The target is a phage head-tail adapter protein from Clostridium: MNMILESFKKDLITYTIADGYFDREKGEYIKSEKKEITFKGAILPLSEKDLKYLEEGSYSLDDVKLYTNISLQNNSYVTDIVEKKHYKIYGVREYNIIDSTFKRYYMKRVEKIND

The starting binder is a nanobody, numbered sequentially rather than by an antibody scheme: EVQLVESGGGLVQPGGSLRLSCAASGRTSSIEFMAWYRQAPGKGRELVAGIFSERFIEYADSVKGRFTISRDNAKNTLYLQMNSLRPEDTAVYYCAAFTFGGLPDPDNEKNMKSYWGQGTLVTVSS

The two are predicted to dock like this:
């Protein structure tokens, strides 16, 4: 991993949803539950080079990119607790199978996390 | 390729100021962001300040309010203004640059590179 990029990594939170299920012993439905997962990632602003790979009209200058080693799904949310900022992933670039631990995601800032 | 050359280090008394410079040459248009790192004797290299764009600047907690990073794109020069210096700021200061490699793929990973200067010594001593 690049040392300079590693220096910008910080603790971030993403969310998974445990599907609801029927509890046979209680005879009742247990609703879905949101779980937080902490991971390391670097959040950086878009550069002019990023814009060449994004469809015109699909991004804002306030969008950011995320570098991380973990797999995140499109439309997943990411929270930066320290900055109190929430993001939603709308682009995923995973080309390199040789280094599957290095991924770039494009995200837009959102005001709150939704399911 | 990118070459980085630091200057401006020296001996200064506590409470003093220094301004470090880092001249970048070569393929400077490929630089995505630049940063200052430091390494004190017996310690690892640590981030001091980074600048991705004029709108995105990060500082280590230990230097916030005392150090200011800036970049002169016309001169391809990175600066670190260090004020209110303390003995614990004593270190070799390194300039670093990270280049954009495009989308993730085998060729893009090879194109994402880090460049480092040789360092400039800052000594803060009473």
């Amino acid at each position: 991993m690049n040392m300079i990029l590693e220096s910008f990594k910080k603790d971030l939170i993403t969310y998974t949803i445990a599907d609801g299920y029927f509890d046979r012993e209680k005879g009742e439905y247990i609703k879905s539950e949101k779980k937080e997962i902490t991971f390391k990632g670097a959040i950086l602003p878009l550069s002019e080079k990023d814009l060449k790979y994004l469809e015109e009209g699909s991004y804002s200058l306030d969008d950011v990119k995320l570098y991380t080693n973990i797999s995140l799904q499109n439309n997943s949310y990411v929270t930066d607790i320290v900055e109190k900022k929430h993001y939603k992933i709308y682009g995923v670039r995973e080309y390199n199978i040789i280094d599957s631990t290095f991924k770039r995601y494009y995200m837009k800032r959102v005001e709150k996390i939704n399911d | 390729e990118v070459q980085l050359v630091e200057s401006g280090g020296g001996l200064v008394q506590p409470g003093g100021s220094l301004r470090l410079s880092c001249a970048a040459s070569g393929r400077t248009s490929s630089i995505e962001f630049m940063a200052w790192y430091r390494q004190a004797p017996g310690k690892g290299r640590e981030l001091v300040a980074g600048i991705f764009s004029e709108r995105f600047i990060e500082y280590a907690d230990s230097v916030k309010g005392r150090f200011t990073i800036s970049r002169d794109n016309a001169k391809n020069t990175l600066y670190l203004q260090m004020n209110s210096l303390r003995p614990e700021d004593t270190a070799v200061y390194y300039c670093a640059a990270f280049t954009f490699g495009g989308l993730p793929d085998p060729d893009n990973e090879k194109n994402m590179k880090s460049y480092w200067g040789q360092g400039t010594l800052v000594t803060v001593s009473s």

The site spans the target's N-terminal helix (Met3, Ile4, Ser7, Phe8), a nonpolar patch at Leu44 and Pro45, and a more polar region around Lys49, Asp50, Tyr53, Lys65 and Arg104. The nanobody's framework lies against the helix, CDR1 and CDR2 meet the patch, and CDR3 reaches from Ile4 to Tyr53. All structures and outcomes here are a model's predictions, plausible but untested by experiment.

The first design swaps F98L in CDR3 and is predicted to bind better than the start. Phe98 lies against target Asn2 and Ile4, whereas leucine meets Ile4 and Leu5, so an aliphatic side chain seems the better match for this part of the helix. Binder Met112 also moves from target Phe102 to Leu5. This design becomes the template, the running best on which further swaps are made.

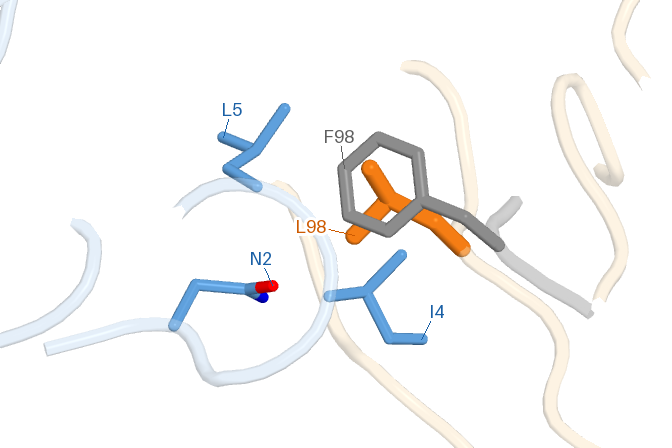
F98L beside target Asn2, Ile4 and Leu5, with the old side chain gray, the new one orange and target residues blue. The close-ups each come from a single predicted structure, whose polar contacts are dashed; the discussion ignores those that don't recur across predictions.

Combining S30M, F52V and G101Q, one in each CDR, scores far below the template. In the template, Ser30 grazes target Lys49, Phe52 covers Pro45 through Ser47, and the Gly101 backbone hydrogen-bonds to Arg104. The variant cannot be placed reliably, so lost aromatic surface and crowding at the glycine are only possible causes.

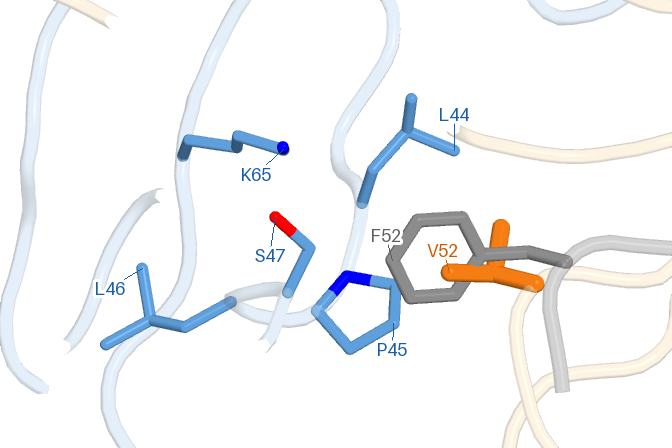
F52V with target Leu44, Pro45, Leu46 and Ser47.

N111R in CDR3 scores about level with the template. Asn111 rests against target Asn96, while arginine hydrogen-bonds to the Ile98 backbone. One contact apparently substitutes for the other, and the swap is not kept.

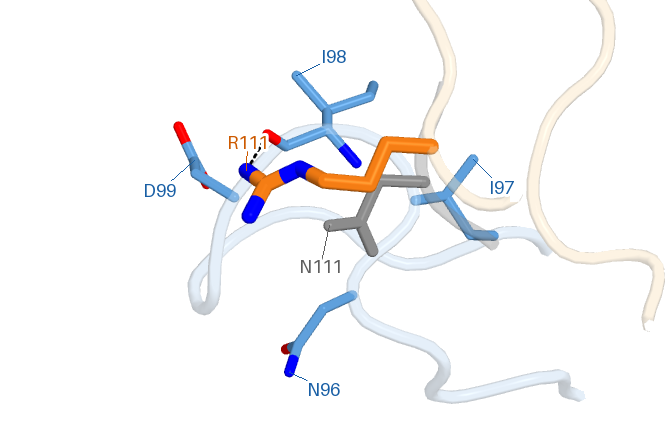
N111R with target Asn96 through Asp99.

With E32R in CDR1 and F100Y and D105N in CDR3, the nanobody is predicted to bind far worse. Template Glu32 forms a salt bridge with target Lys65, Phe100 contacts Lys49, Asp50 and Arg104, and Asp105 hydrogen-bonds to Tyr53. Putting a positive charge beside Lys65 is a plausible cause, but the variant's pose is uncertain and the swaps are not separated.

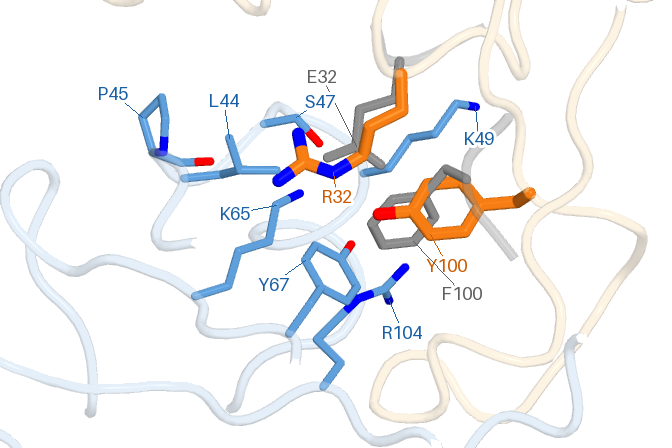
E32R and F100Y laid onto the template's pose, near target Lys49, Lys65, Tyr67 and Arg104.

A design with E32D and the CDR3 swaps L103F and P104G scores below the template. Asp32 keeps the bridge to target Lys65 and adds a hydrogen bond to Ser47. Binder position 103 stays on target Tyr53 while trading Lys49 for Arg93 and Tyr106, and position 104 makes little contact either way. These contacts do not explain the loss.

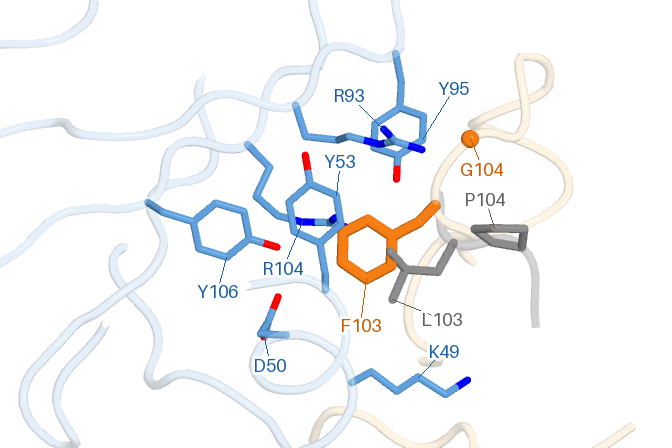
L103F and P104G with target Lys49, Tyr53, Arg93 and Tyr106.

Pairing F52A in CDR2 with N108I in CDR3 gives worse predicted binding. Alanine retains target Pro45 but cannot reach Leu46 and Ser47, and neither residue at binder position 108 holds a lasting contact. The likely cost is packing lost with little to replace it.

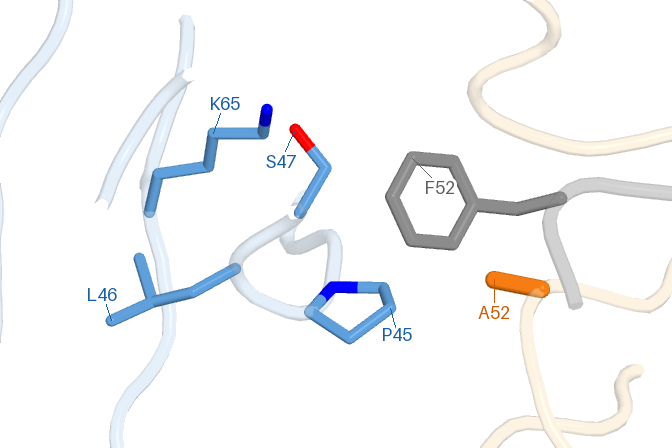
F52A with target Pro45, Leu46 and Ser47.

F33I in CDR1, together with F100L and N108I in CDR3, scores above the template. The pose shifts, and binder position 33 trades target Ile4 for Leu44 while keeping Phe8. Position 100 leaves the charged Lys49, Asp50 and Arg104 for Tyr67, a more natural partner for a nonpolar side chain. Ile108 now nestles among target Tyr67, Phe102, Lys103 and Arg104, and binder Leu103 gains Leu54, Tyr106 and a backbone hydrogen bond to Asp50. Since Ile108 finds no steady partner in the previous design, its fit probably depends on the accompanying swaps. All three enter the template.

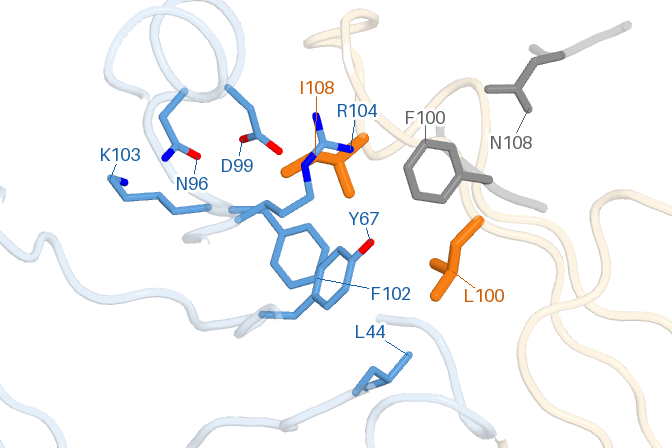
F100L and N108I with target Tyr67, Phe102, Lys103 and Arg104.

The CDR2 pair F52A and F56R is predicted to bind better. Ala52 gives up target Phe8 and Leu44, keeping Pro45. Where Phe56 touches only Pro45, arginine also lies along Phe8 and hydrogen-bonds to the backbones of Phe8 and Ile43, despite the nearby positive charge of target Lys10. F52A belongs to an earlier losing design, so it may be acceptable here because arginine takes over the contact with Phe8. Both swaps are carried forward.

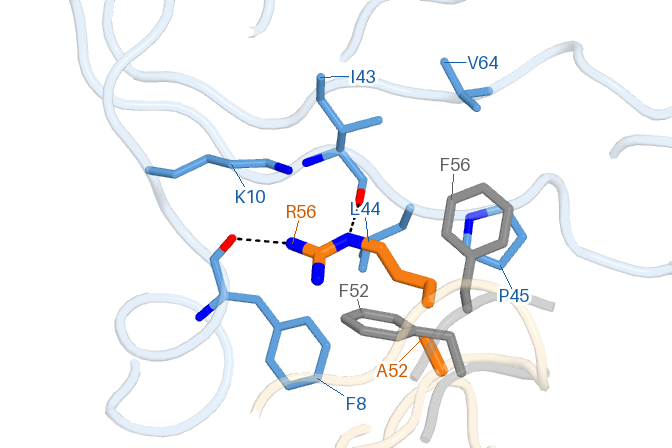
F56R and F52A with target Phe8, Lys10, Ile43 and Pro45.

Swapping M112G and S114R at the end of CDR3 puts the design far below the template. Met112 normally sits against target Asn2 and Phe102, and Ser114 just brushes Asn2 and Ile4. No dependable pose emerges for the variant. Glycine may remove useful packing, or arginine may be too large beside the helix.

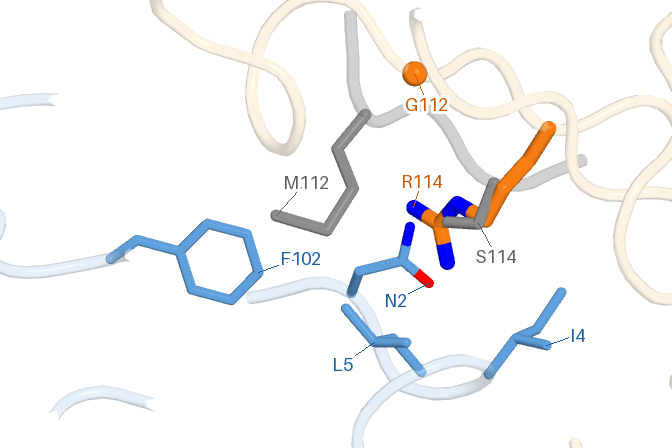
S114R and M112G with target Asn2, Ile4 and Phe102.

L103Y with P104G leaves predicted binding about unchanged. Leu103 contacts target Asp50, Tyr53, Leu54, Val92 and Tyr106. Tyrosine covers much of that surface and adds backbone hydrogen bonds to Arg93 and Tyr106, while glycine loses most of the proline's contact with Tyr53. The template stays.

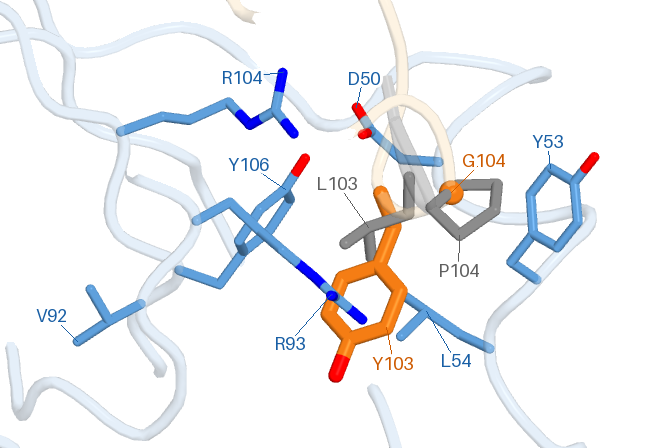
L103Y and P104G with target Asp50, Tyr53, Leu54, Arg93 and Tyr106.

P104G alone scores level with the template. Contact with target Tyr53 fades, and binder Leu103 gains a backbone hydrogen bond to Tyr106. The proline ring appears dispensable, which suggests that L103Y is also close to neutral.

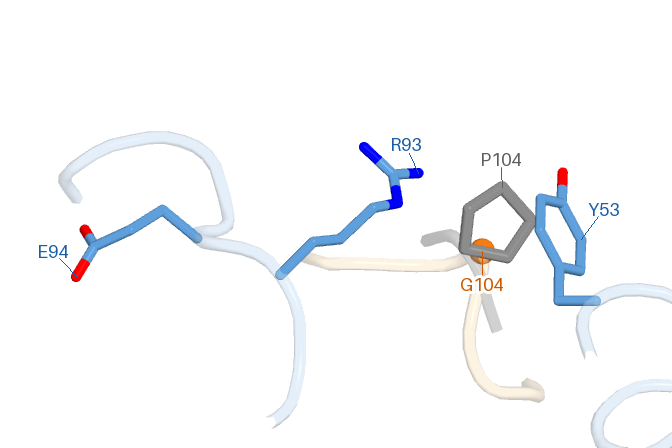
P104G with target Tyr53, Arg93 and Glu94.

For P106R in CDR3, predicted binding is much the same. Proline only skims the target around Tyr95, whereas arginine settles against that ring, and binder Asp105 gains a salt bridge to target Lys49. The added contacts bring no clear benefit, so proline stays.

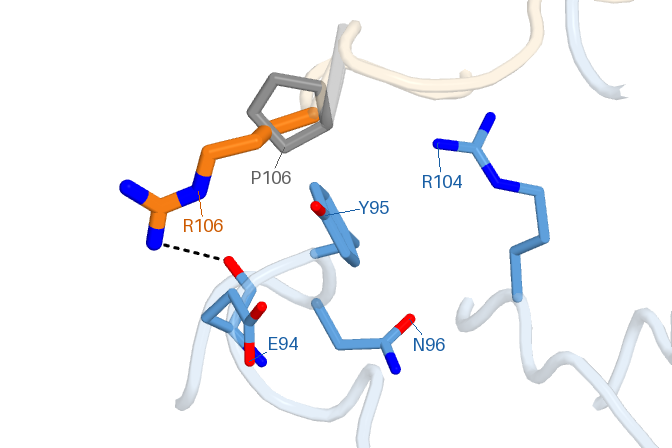
P106R with target Glu94, Tyr95 and Asn96.

A97R, at the base of CDR3, scores below the template. Both side chains make only glancing contact with target Ile4, but a salt bridge between binder Arg55 and target Asp62 disappears. The bulky arginine may act indirectly, by disturbing how the loops sit.

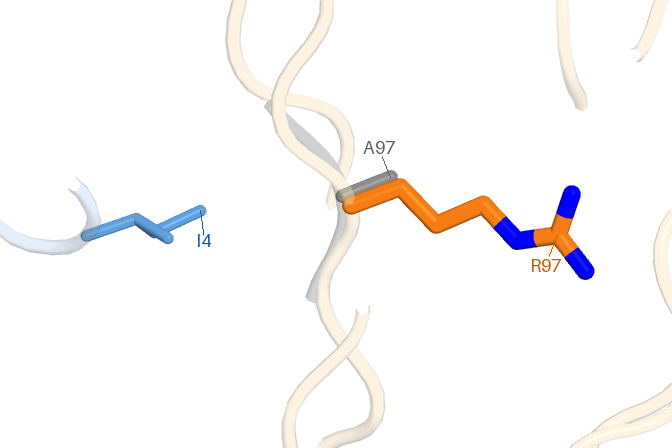
A97R with target Ile4.

The CDR2 swap R56E is predicted to bind worse. Glutamate keeps target Pro45 but loses the hydrogen bonds to the Phe8 and Ile43 backbones, and binder Arg55 again loses Asp62. An acid might seem suited to nearby target Lys10, yet it cannot donate hydrogen bonds to backbone carbonyls as arginine can, and that appears to matter more.

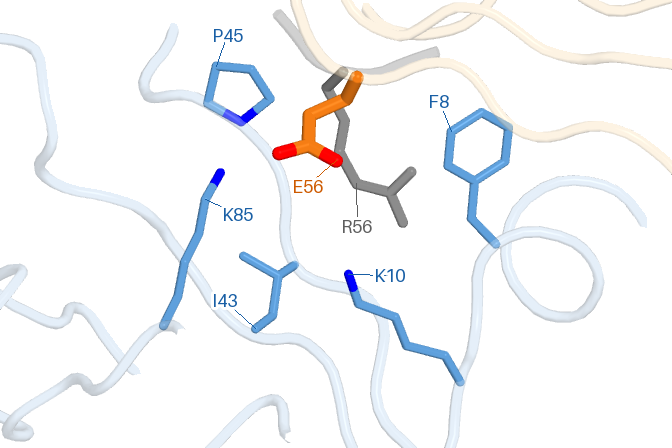
R56E with target Phe8, Lys10, Ile43 and Pro45.

Together, I33M in CDR1 and L98H in CDR3 score far below the template. Methionine keeps the isoleucine's contacts with target Ile4, Phe8 and Leu44 and adds Leu5. Histidine leaves Leu5 and hydrogen-bonds to Asn2, while the Arg55 salt bridge and binder Leu103's contact with target Leu54 are lost. A polar ring against target Ile4 may be costly, though methionine could share the blame.

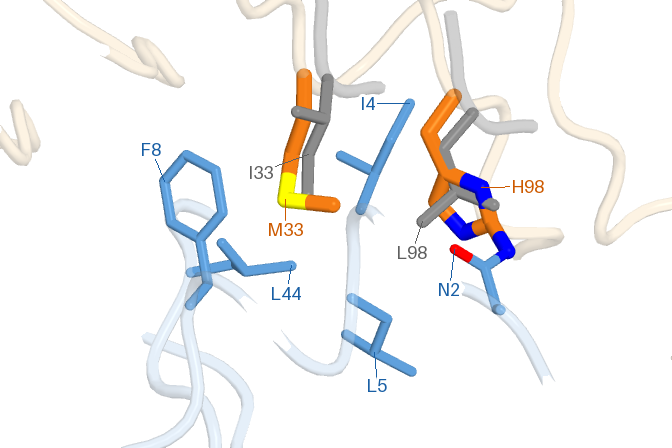
I33M and L98H with target Asn2, Ile4, Leu5, Phe8 and Leu44.

P104R in CDR3 makes no clear difference to predicted binding and is not kept. Arginine rests on target Tyr53 as proline does, further evidence that this position is tolerant.

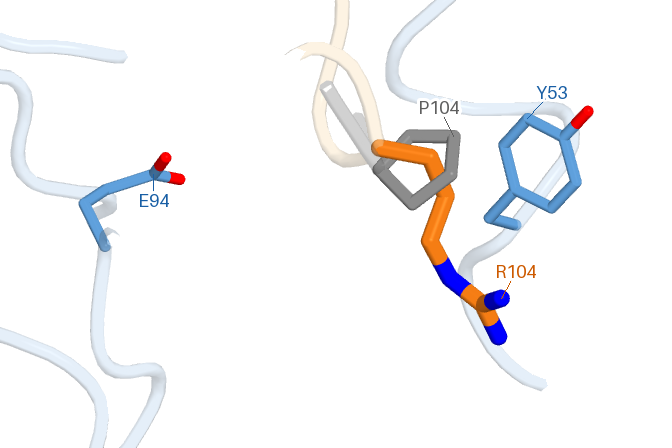
P104R with target Tyr53 and Glu94.

The best design overall carries F33I, F52A, F56R, F98L, F100L and N108I, and is predicted to bind far better than the start: EVQLVESGGGLVQPGGSLRLSCAASGRTSSIEIMAWYRQAPGKGRELVAGIASERRIEYADSVKGRFTISRDNAKNTLYLQMNSLRPEDTAVYYCAALTLGGLPDPDIEKNMKSYWGQGTLVTVSS

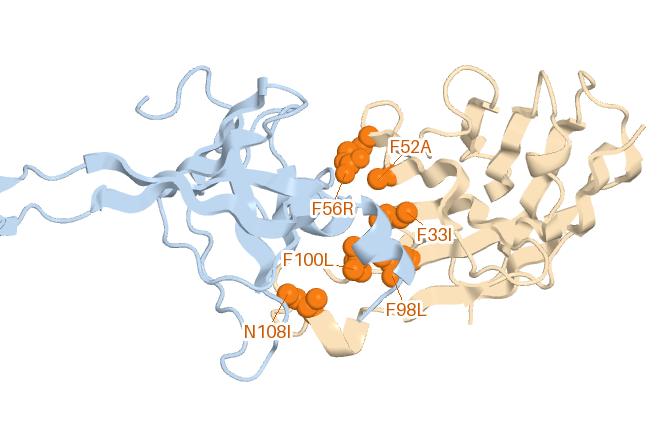
The final complex, target pale blue and binder pale orange, with side chains that differ from the start as orange spheres.

The predictions favor a binder that covers the target's N-terminal helix with nonpolar side chains: framework Tyr37, Leu47 and Trp116, joined by Ile33 and Leu98. Of the retained swaps, only F98L is shown to help on its own. In CDR3, they favor aliphatic residues at 100 and 108 against target Tyr67, adopted together with Ile33, and leucine or tyrosine at 103 beside target Tyr53 and Leu54. The preferred polar contacts are binder Arg56 to the target backbone, with a small residue at 52, and salt bridges from binder Glu32 and Arg55 to target Lys65 and Asp62.

Binder positions 104, 106 and 111 accept the swaps tried without a predicted gain. The predictions disfavor glutamate at 56 and arginine at 97. On the weaker evidence of combined swaps, they also argue against a positive charge at 32, histidine at 98, shrinking 52 without a compensating contact, and glycine at 112 alongside arginine at 114.